# Nanobody mutations at the interface with ribosomal protein bL28

The target was the bacterial large ribosomal subunit protein bL28.

Target sequence: MSKCEITGKGPVVKNLVSHSNIKTKSTAQPNVQKKRIFSRVLNSMVRLQIATSAIRDMEHVGGFDSYILNSDDAKMSKRALAVKARIRKKMSTVKK

Starting nanobody, numbered sequentially along the chain: QVQLVESGGGSVQAGGSLRLSCAASGSILSILYVGWFRQAPGKEREGVAALAWRLGDTYYADSVKGRFTVSLDNAKNTVYLQMNSLKPEDTALYYCAATLNFVNHVFDPNYYSYWGQGTQVTVSA

Backbone model:
Amino acid sequence: MSKCEITGKGPVVKNLVSHSNIKTKSTAQPNVQKKRIFSRVLNSMVRLQIATSAIRDMEHVGGFDSYILNSDDAKMSKRALAVKARIRKKMSTVKK
Amino acid sequence: QVQLVESGGGSVQAGGSLRLSCAASGSILSILYVGWFRQAPGKEREGVAALAWRLGDTYYADSVKGRFTVSLDNAKNTVYLQMNSLKPEDTALYYCAATLNFVNHVFDPNYYSYWGQGTQVTVSA
Repeated sequence: MSKCEITGKGPVVKNLVSHSNIKTKSTAQPNVQKKRIFSRVLNSMVRLQIATSAIRDMEHVGGFDSYILNSDDAKMSKRALAVKARIRKKMSTVKK
Repeated sequence: QVQLVESGGGSVQAGGSLRLSCAASGSILSILYVGWFRQAPGKEREGVAALAWRLGDTYYADSVKGRFTVSLDNAKNTVYLQMNSLKPEDTALYYCAATLNFVNHVFDPNYYSYWGQGTQVTVSA
């Protein structure tokens, strides 16, 4: 199932109403791609399945690290949560 | 683009208290660390206190630990430096600074790209 690992966006079910009032279901797919994304905090690439809208949003807020740190944990996949945890751990290693 | 505006500086007698404010605006969601730095005449700029904006972790120079407290008001996007038990040695121009990147040393001013104008703190004996 193609689903954005950060925002949780995935296929939606639409109801199409015909002349006879019989509903038909269709699926609208978000544009979700597997991407290698550079984390400046981790100094490495991470691989996540990401909606193109999320890619635009992270460019707007100044990059992947700030974006994922501000994202809602409840909508994130286990893999995305693990990446967020790695970023948080690395940030906690900063020296005085 | 991040803008930082300090306020709250002034003159106080030794043993007194002041609270500095650093109001942040612009691309604040991109901020990873905010640091307070100070520079006295004839001395190099030194880090005093810092805060990891997204994590809440705080860091203090040994010379101010236990006397100064850095905090964040998320609703106002403002970082505070509460300075208690002030000493004449705390006299300096105080700056807040922000960085959008991970830093290896939170008190290295070279990691900070955005700086406020500075606010003077003067502590008389």

All structures and effects described here came from computation, not from experiment.

## The CDR loops and the target's helices

In the first step, the predicted effect of L32H/N104S on binding was a reduction. In the binder, L32 of CDR1 had rested against target M91, and N104 of CDR3 had shared a backbone hydrogen bond with target K95. The variant could not be placed reliably. Polar histidine may have suited methionine poorly, but neither mutation was tested alone.

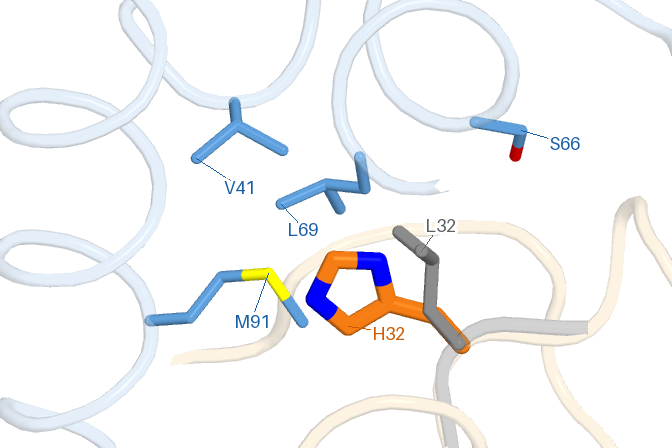
L32H laid onto the earlier pose near target V41, S66, L69 and M91, with the old side chain gray, the new one orange and target residues blue. Only one of the repeated predictions is pictured each time, with dashes for its possible hydrogen bonds; the text goes by what most predictions agree on, which may be fewer bonds.

For S30G/V103I, essentially no effect on affinity was expected, and the parent sequence was retained. Binder S30 had hydrogen-bonded to the backbone of target V61, and glycine kept a bond through its own backbone, suggesting that the hydroxyl was dispensable. Binder residue 103 only grazed target V94 in either form.

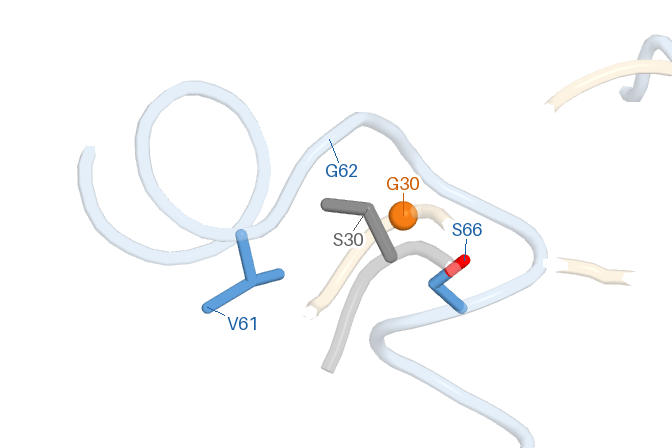
S30G near target V61, G62 and S66.

The S30K/Y59F variant was predicted to bind far more weakly than the parent sequence. No dependable pose emerged. A long lysine may not have fitted where serine met target V61, although Y59F also removed a hydroxyl from the CDR2 ring lying against target V94.

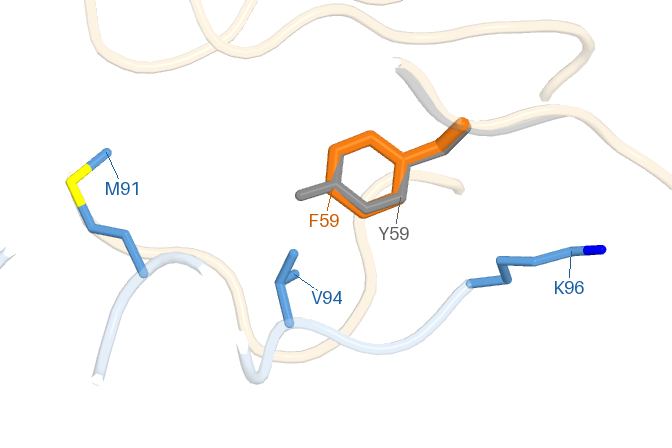
Y59F laid onto the earlier pose near target M91, V94 and K96.

After L32Y/L55I, the computed affinity was higher, and this variant became the parent sequence. Binder Y32 kept the contact with target M91 and also reached V41. In CDR2, I55 retained target R88 and M91 and added S92. New hydrogen bonds linked the backbone of binder R54 to target R88, and binder D57 to target S92. Fuller coverage around the methionine plausibly helped, with either mutation possibly responsible.

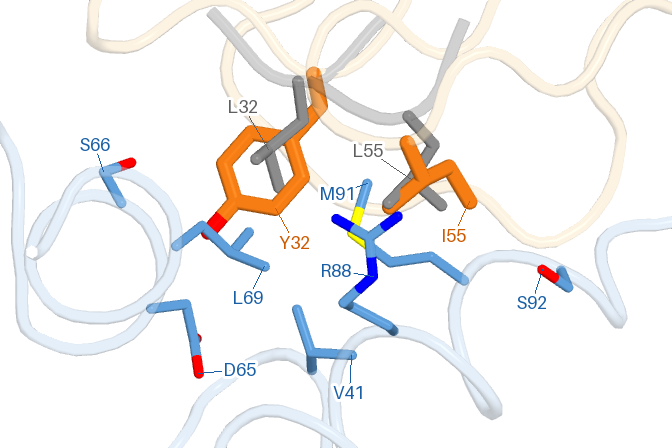
L32Y/L55I near target V41, D65, S66, L69, R88, M91 and S92.

## The aromatic residues and the target's tail

The sequence containing Y33S bound more loosely in the model and was set aside. Y33 of CDR1 had hydrogen-bonded to the backbone of target M91 and leaned on V94, whereas serine held no lasting contact. The pose shifted. Binder I55 and F102 gained contacts, but CDR1 lost its links to target V61, N70 and M91, so the tyrosine appeared to position the whole loop.

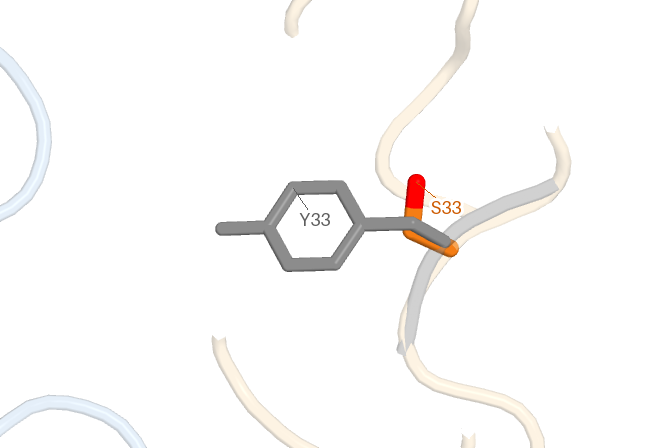
Y33S, with the old binder laid onto the new pose and no target residue close enough to draw.

Our calculations indicated that Y32D/L100Q disfavored complex formation. Binder Y32 had covered target V41 and M91, while L100 in CDR3 hardly reached target R40. The variant's pose was uncertain, but a short, charged aspartate beside those nonpolar side chains seemed the likelier problem.

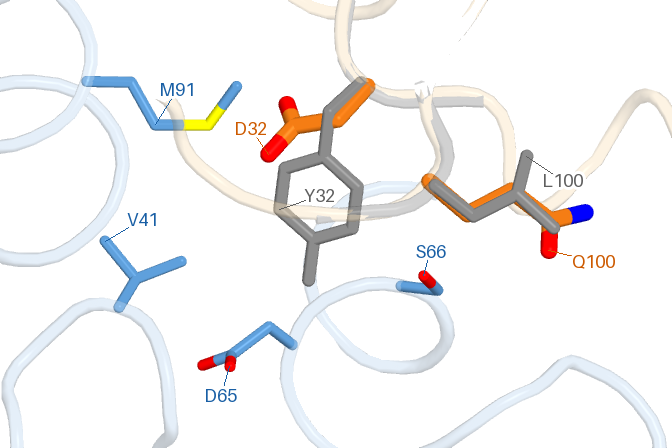
Y32D/L100Q laid onto the earlier pose near target V41, D65, S66 and M91.

The modelled effect of N101Q/F107G on binding, judged against the parent sequence, was a reduction. In CDR3, glutamine lost the hydrogen bond that N101 had made to target R40, and glycine gave up most of the contact with target K96. An aromatic ring can cover the hydrocarbon stem of a lysine, which glycine cannot do. Either loss could have mattered.

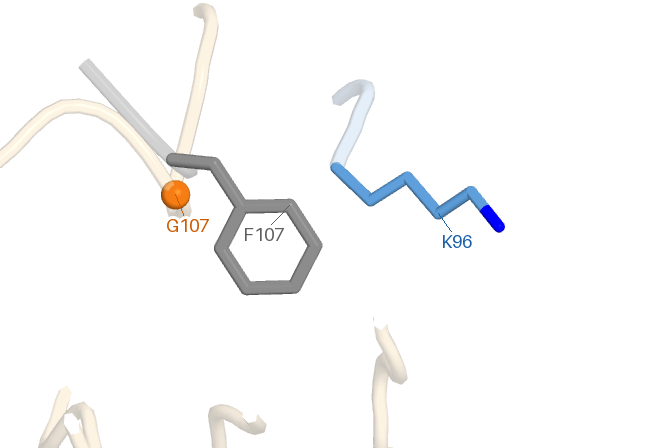
F107G near target K96.

The expected effect of Y59E/H105N on affinity was strongly detrimental. Binder Y59 and H105 had lain against V94 and K95, respectively, in the target's C-terminal tail. Both rings gave way to smaller polar groups, and no reliable complex was obtained. Adding negative charge near this lysine-rich tail was evidently not enough to compensate.

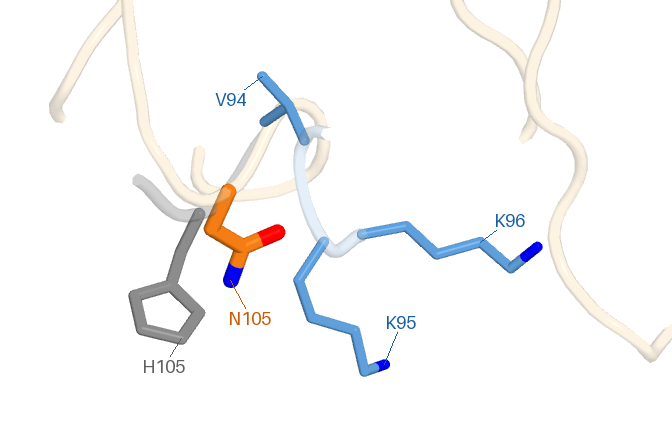
H105N near target V94, K95 and K96.

## CDR2 and the sites around it

The D57S variant was predicted to bind more strongly and became the parent sequence. In CDR2, serine kept the aspartate's hydrogen bond to target S92 and also nestled against that residue. Binder I55 reached target L69 and took over from R54 the backbone hydrogen bond to target R88, while binder Y59 bonded to the S92 backbone. A small neutral side chain apparently let the loop settle against the helix.

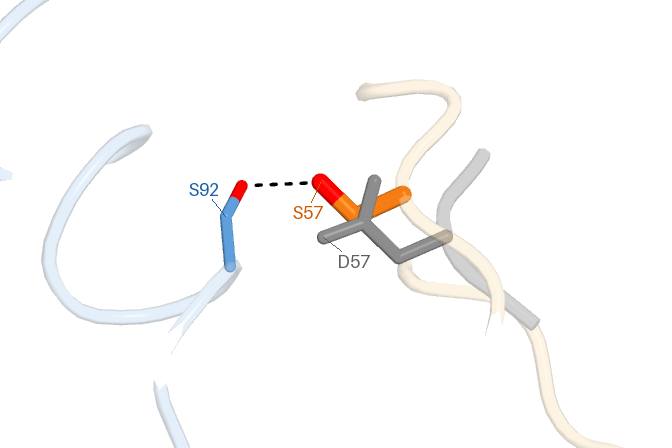
D57S near target S92.

After S30T/A52V, the computed affinity was much lower. Binder T30 lost serine's bond to target V61. V52 in CDR2 pressed on target M91, which alanine had only brushed, yet binder Y33 lost its hold on M91 and V94, and binder I55 its bond to target R88. Added bulk at either site may have displaced better contacts.

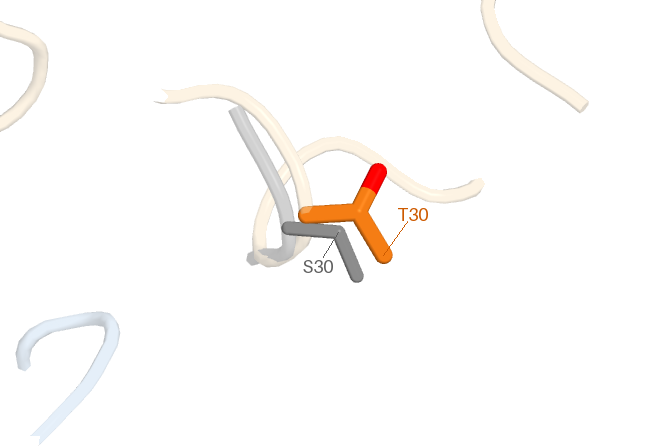
S30T, with the old binder laid onto the new pose and no target residue close enough to draw.

The sequence containing S30R/F102R was predicted to bind far more loosely. Binder S30 had bonded to target V61, and F102 of CDR3 had sat among target V41, K90, M91 and V94. The variant found no trustworthy pose. Arginine was a poor chemical match for that largely nonpolar site on a basic target, though its effect could not be separated from that of S30R.

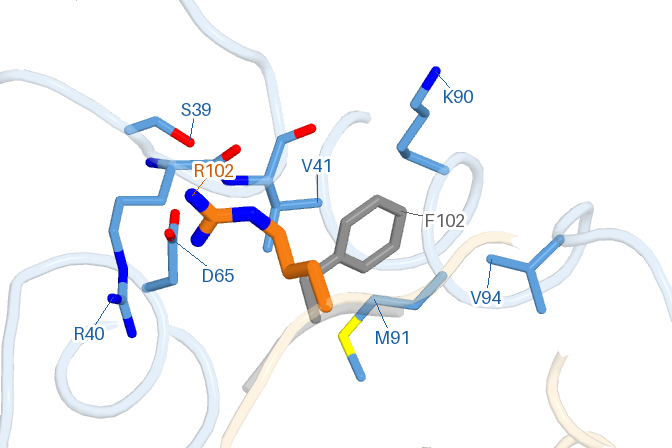
F102R laid onto the earlier pose near target S39, R40, V41, D65, K90, M91 and V94.

Our calculations indicated that Y32R strongly disfavored complex formation. Binder Y32 had been lying against target D65 and M91. Arginine might have paired with the aspartate, yet no convincing pose resulted. This single mutation suggested that covering the methionine mattered more than offering a complementary charge.

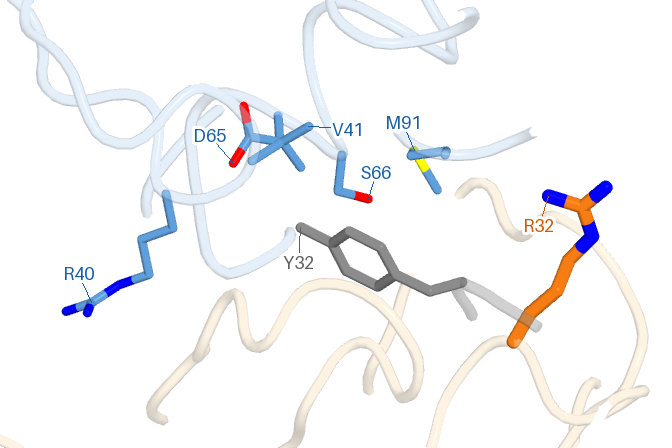
Y32R near target R40, V41, D65, S66 and M91.

The predicted effect of R54T/Y59S on binding was an improvement, and both mutations were carried forward. Binder residue 54 traded a hydrogen bond to target N70 for contact with L69. Binder S59 gave up tyrosine's bonds to the backbone of target M91 and S92 and scarcely reached V94. Elsewhere, binder Y32 gained a hydrogen bond to target D65, binder V106 met target V94, and the backbone bond of binder L29 moved from target N70 to S66. Removing a positive charge and some bulk may have allowed better seating, despite the lost bonds.

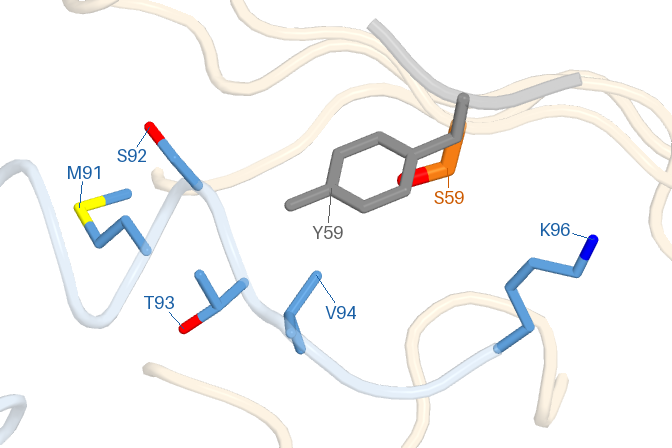
Y59S near target M91, S92, T93, V94 and K96.

The expected effect of S30N/S57G on affinity was severely detrimental. Binder N30 merely skimmed target V61, G62 and S66, without serine's hydrogen bond. Binder G57 lost most of the contact with target S92, and binder T54 left target L69. Both CDR1 and CDR2 had thus loosened, so neither mutation could be singled out.

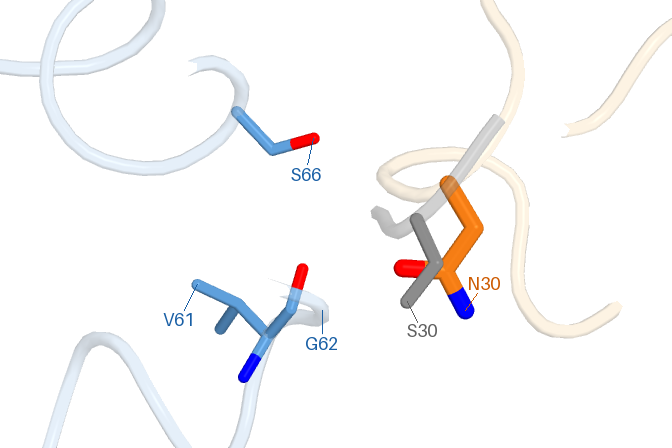
S30N near target V61, G62 and S66.

## The edges of the interface

The T54S/F107S variant was predicted to bind more weakly than the parent sequence. Binder S54 kept the contact with target L69 and added a hydrogen bond to N70, and binder N104 regained its backbone bond with target K95. Binder S107, however, had little contact with target K96. As with F107G, loss of the ring was the more plausible cost.

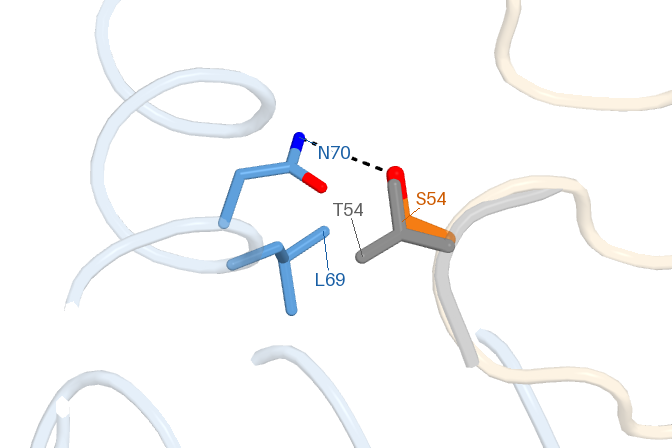
T54S near target L69 and N70.

After Y32F/N104K, the modelled affinity was lower. Binder F32 still covered target V41, D65 and M91 and added S66, but could not hydrogen-bond to D65. Binder L29 also lost its bond to target S66. Binder residue 104 stayed marginal to target V94 and K95. The missing hydroxyl, or an extra positive charge beside the basic tail, could have been responsible.

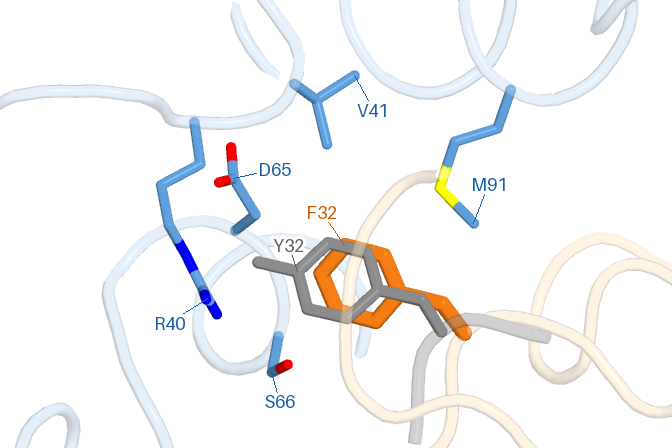
Y32F near target R40, V41, D65, S66 and M91.

The sequence containing A52G/Y111E bound more tightly in the model and became the parent sequence. Binder G52 lost alanine's faint contact with target M91, and residue 111 in CDR3 had no persistent target contact before or after. Binder H105 newly reached target K96. These contacts did not readily explain the gain; extra room in CDR2 or long-range attraction to the basic target were possibilities.

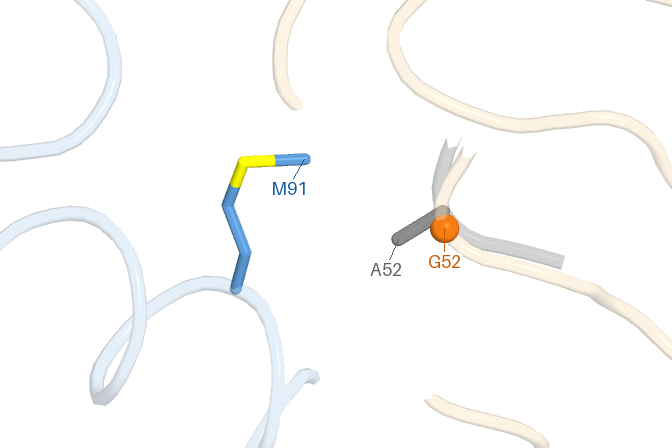
A52G near target M91.

Our calculations indicated that S30T/V103Y strongly disfavored complex formation. Binder T30 touched target V61 without the hydrogen bond, and binder Y103 remained peripheral to target V94. Binder N104 regained its bond with target K95, but binder T54 and I55 left target L69, and binder H105 left target K96. The similar result with S30T/A52V cast suspicion on threonine, though it was never tested alone.

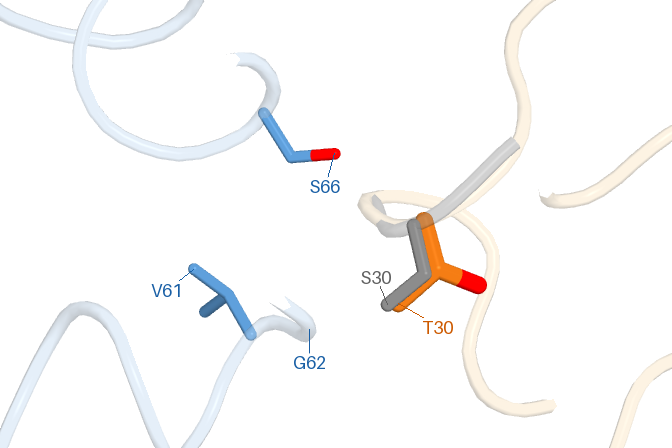
S30T near target V61, G62 and S66.

## The interface as a whole

The best design carried L32Y/A52G/R54T/L55I/D57S/Y59S/Y111E. It had a confidently modelled interface and was predicted to bind far better than the starting nanobody.

Final sequence: QVQLVESGGGSVQAGGSLRLSCAASGSILSIYYVGWFRQAPGKEREGVAALGWTIGSTSYADSVKGRFTVSLDNAKNTVYLQMNSLKPEDTALYYCAATLNFVNHVFDPNEYSYWGQGTQVTVSA

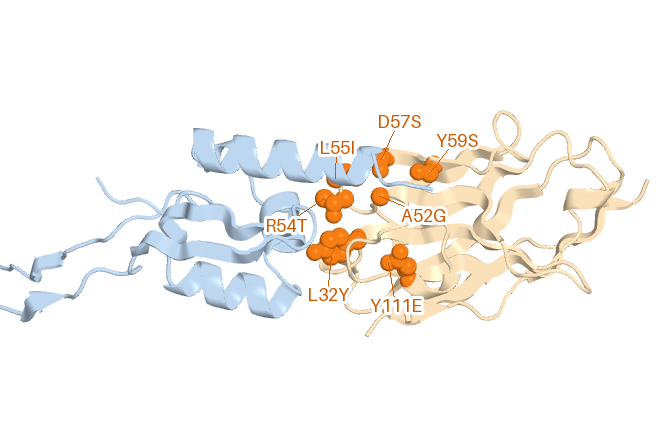
The final complex, with the target pale blue, the binder pale orange and side chains differing from the start as orange spheres.

The predictions favored a binder that surrounded target M91 and the nearby V41 and V94 with aromatic rings: Y32, Y33 and F102. The tyrosines also hydrogen-bonded to target D65 and the M91 backbone, respectively. Binder position 30, facing target V61, appeared to need serine or glycine, since every larger residue came in a variant that fared far worse.

In CDR2, the calculations favored compact, uncharged residues: T54 and I55 against target L69, with I55 also meeting R88 and M91, S57 against target S92, and small residues at 52 and 59. Of these, only S57 was introduced alone. The target's tail was held by the backbone of binder V106 at K95, and by binder H105, F107, the Y60 backbone and a D62 salt bridge at K96.

The changes to avoid, according to the predictions, were bulk at binder position 30, charge at 32 and probably 102, and small replacements for the rings at 33 and probably 107.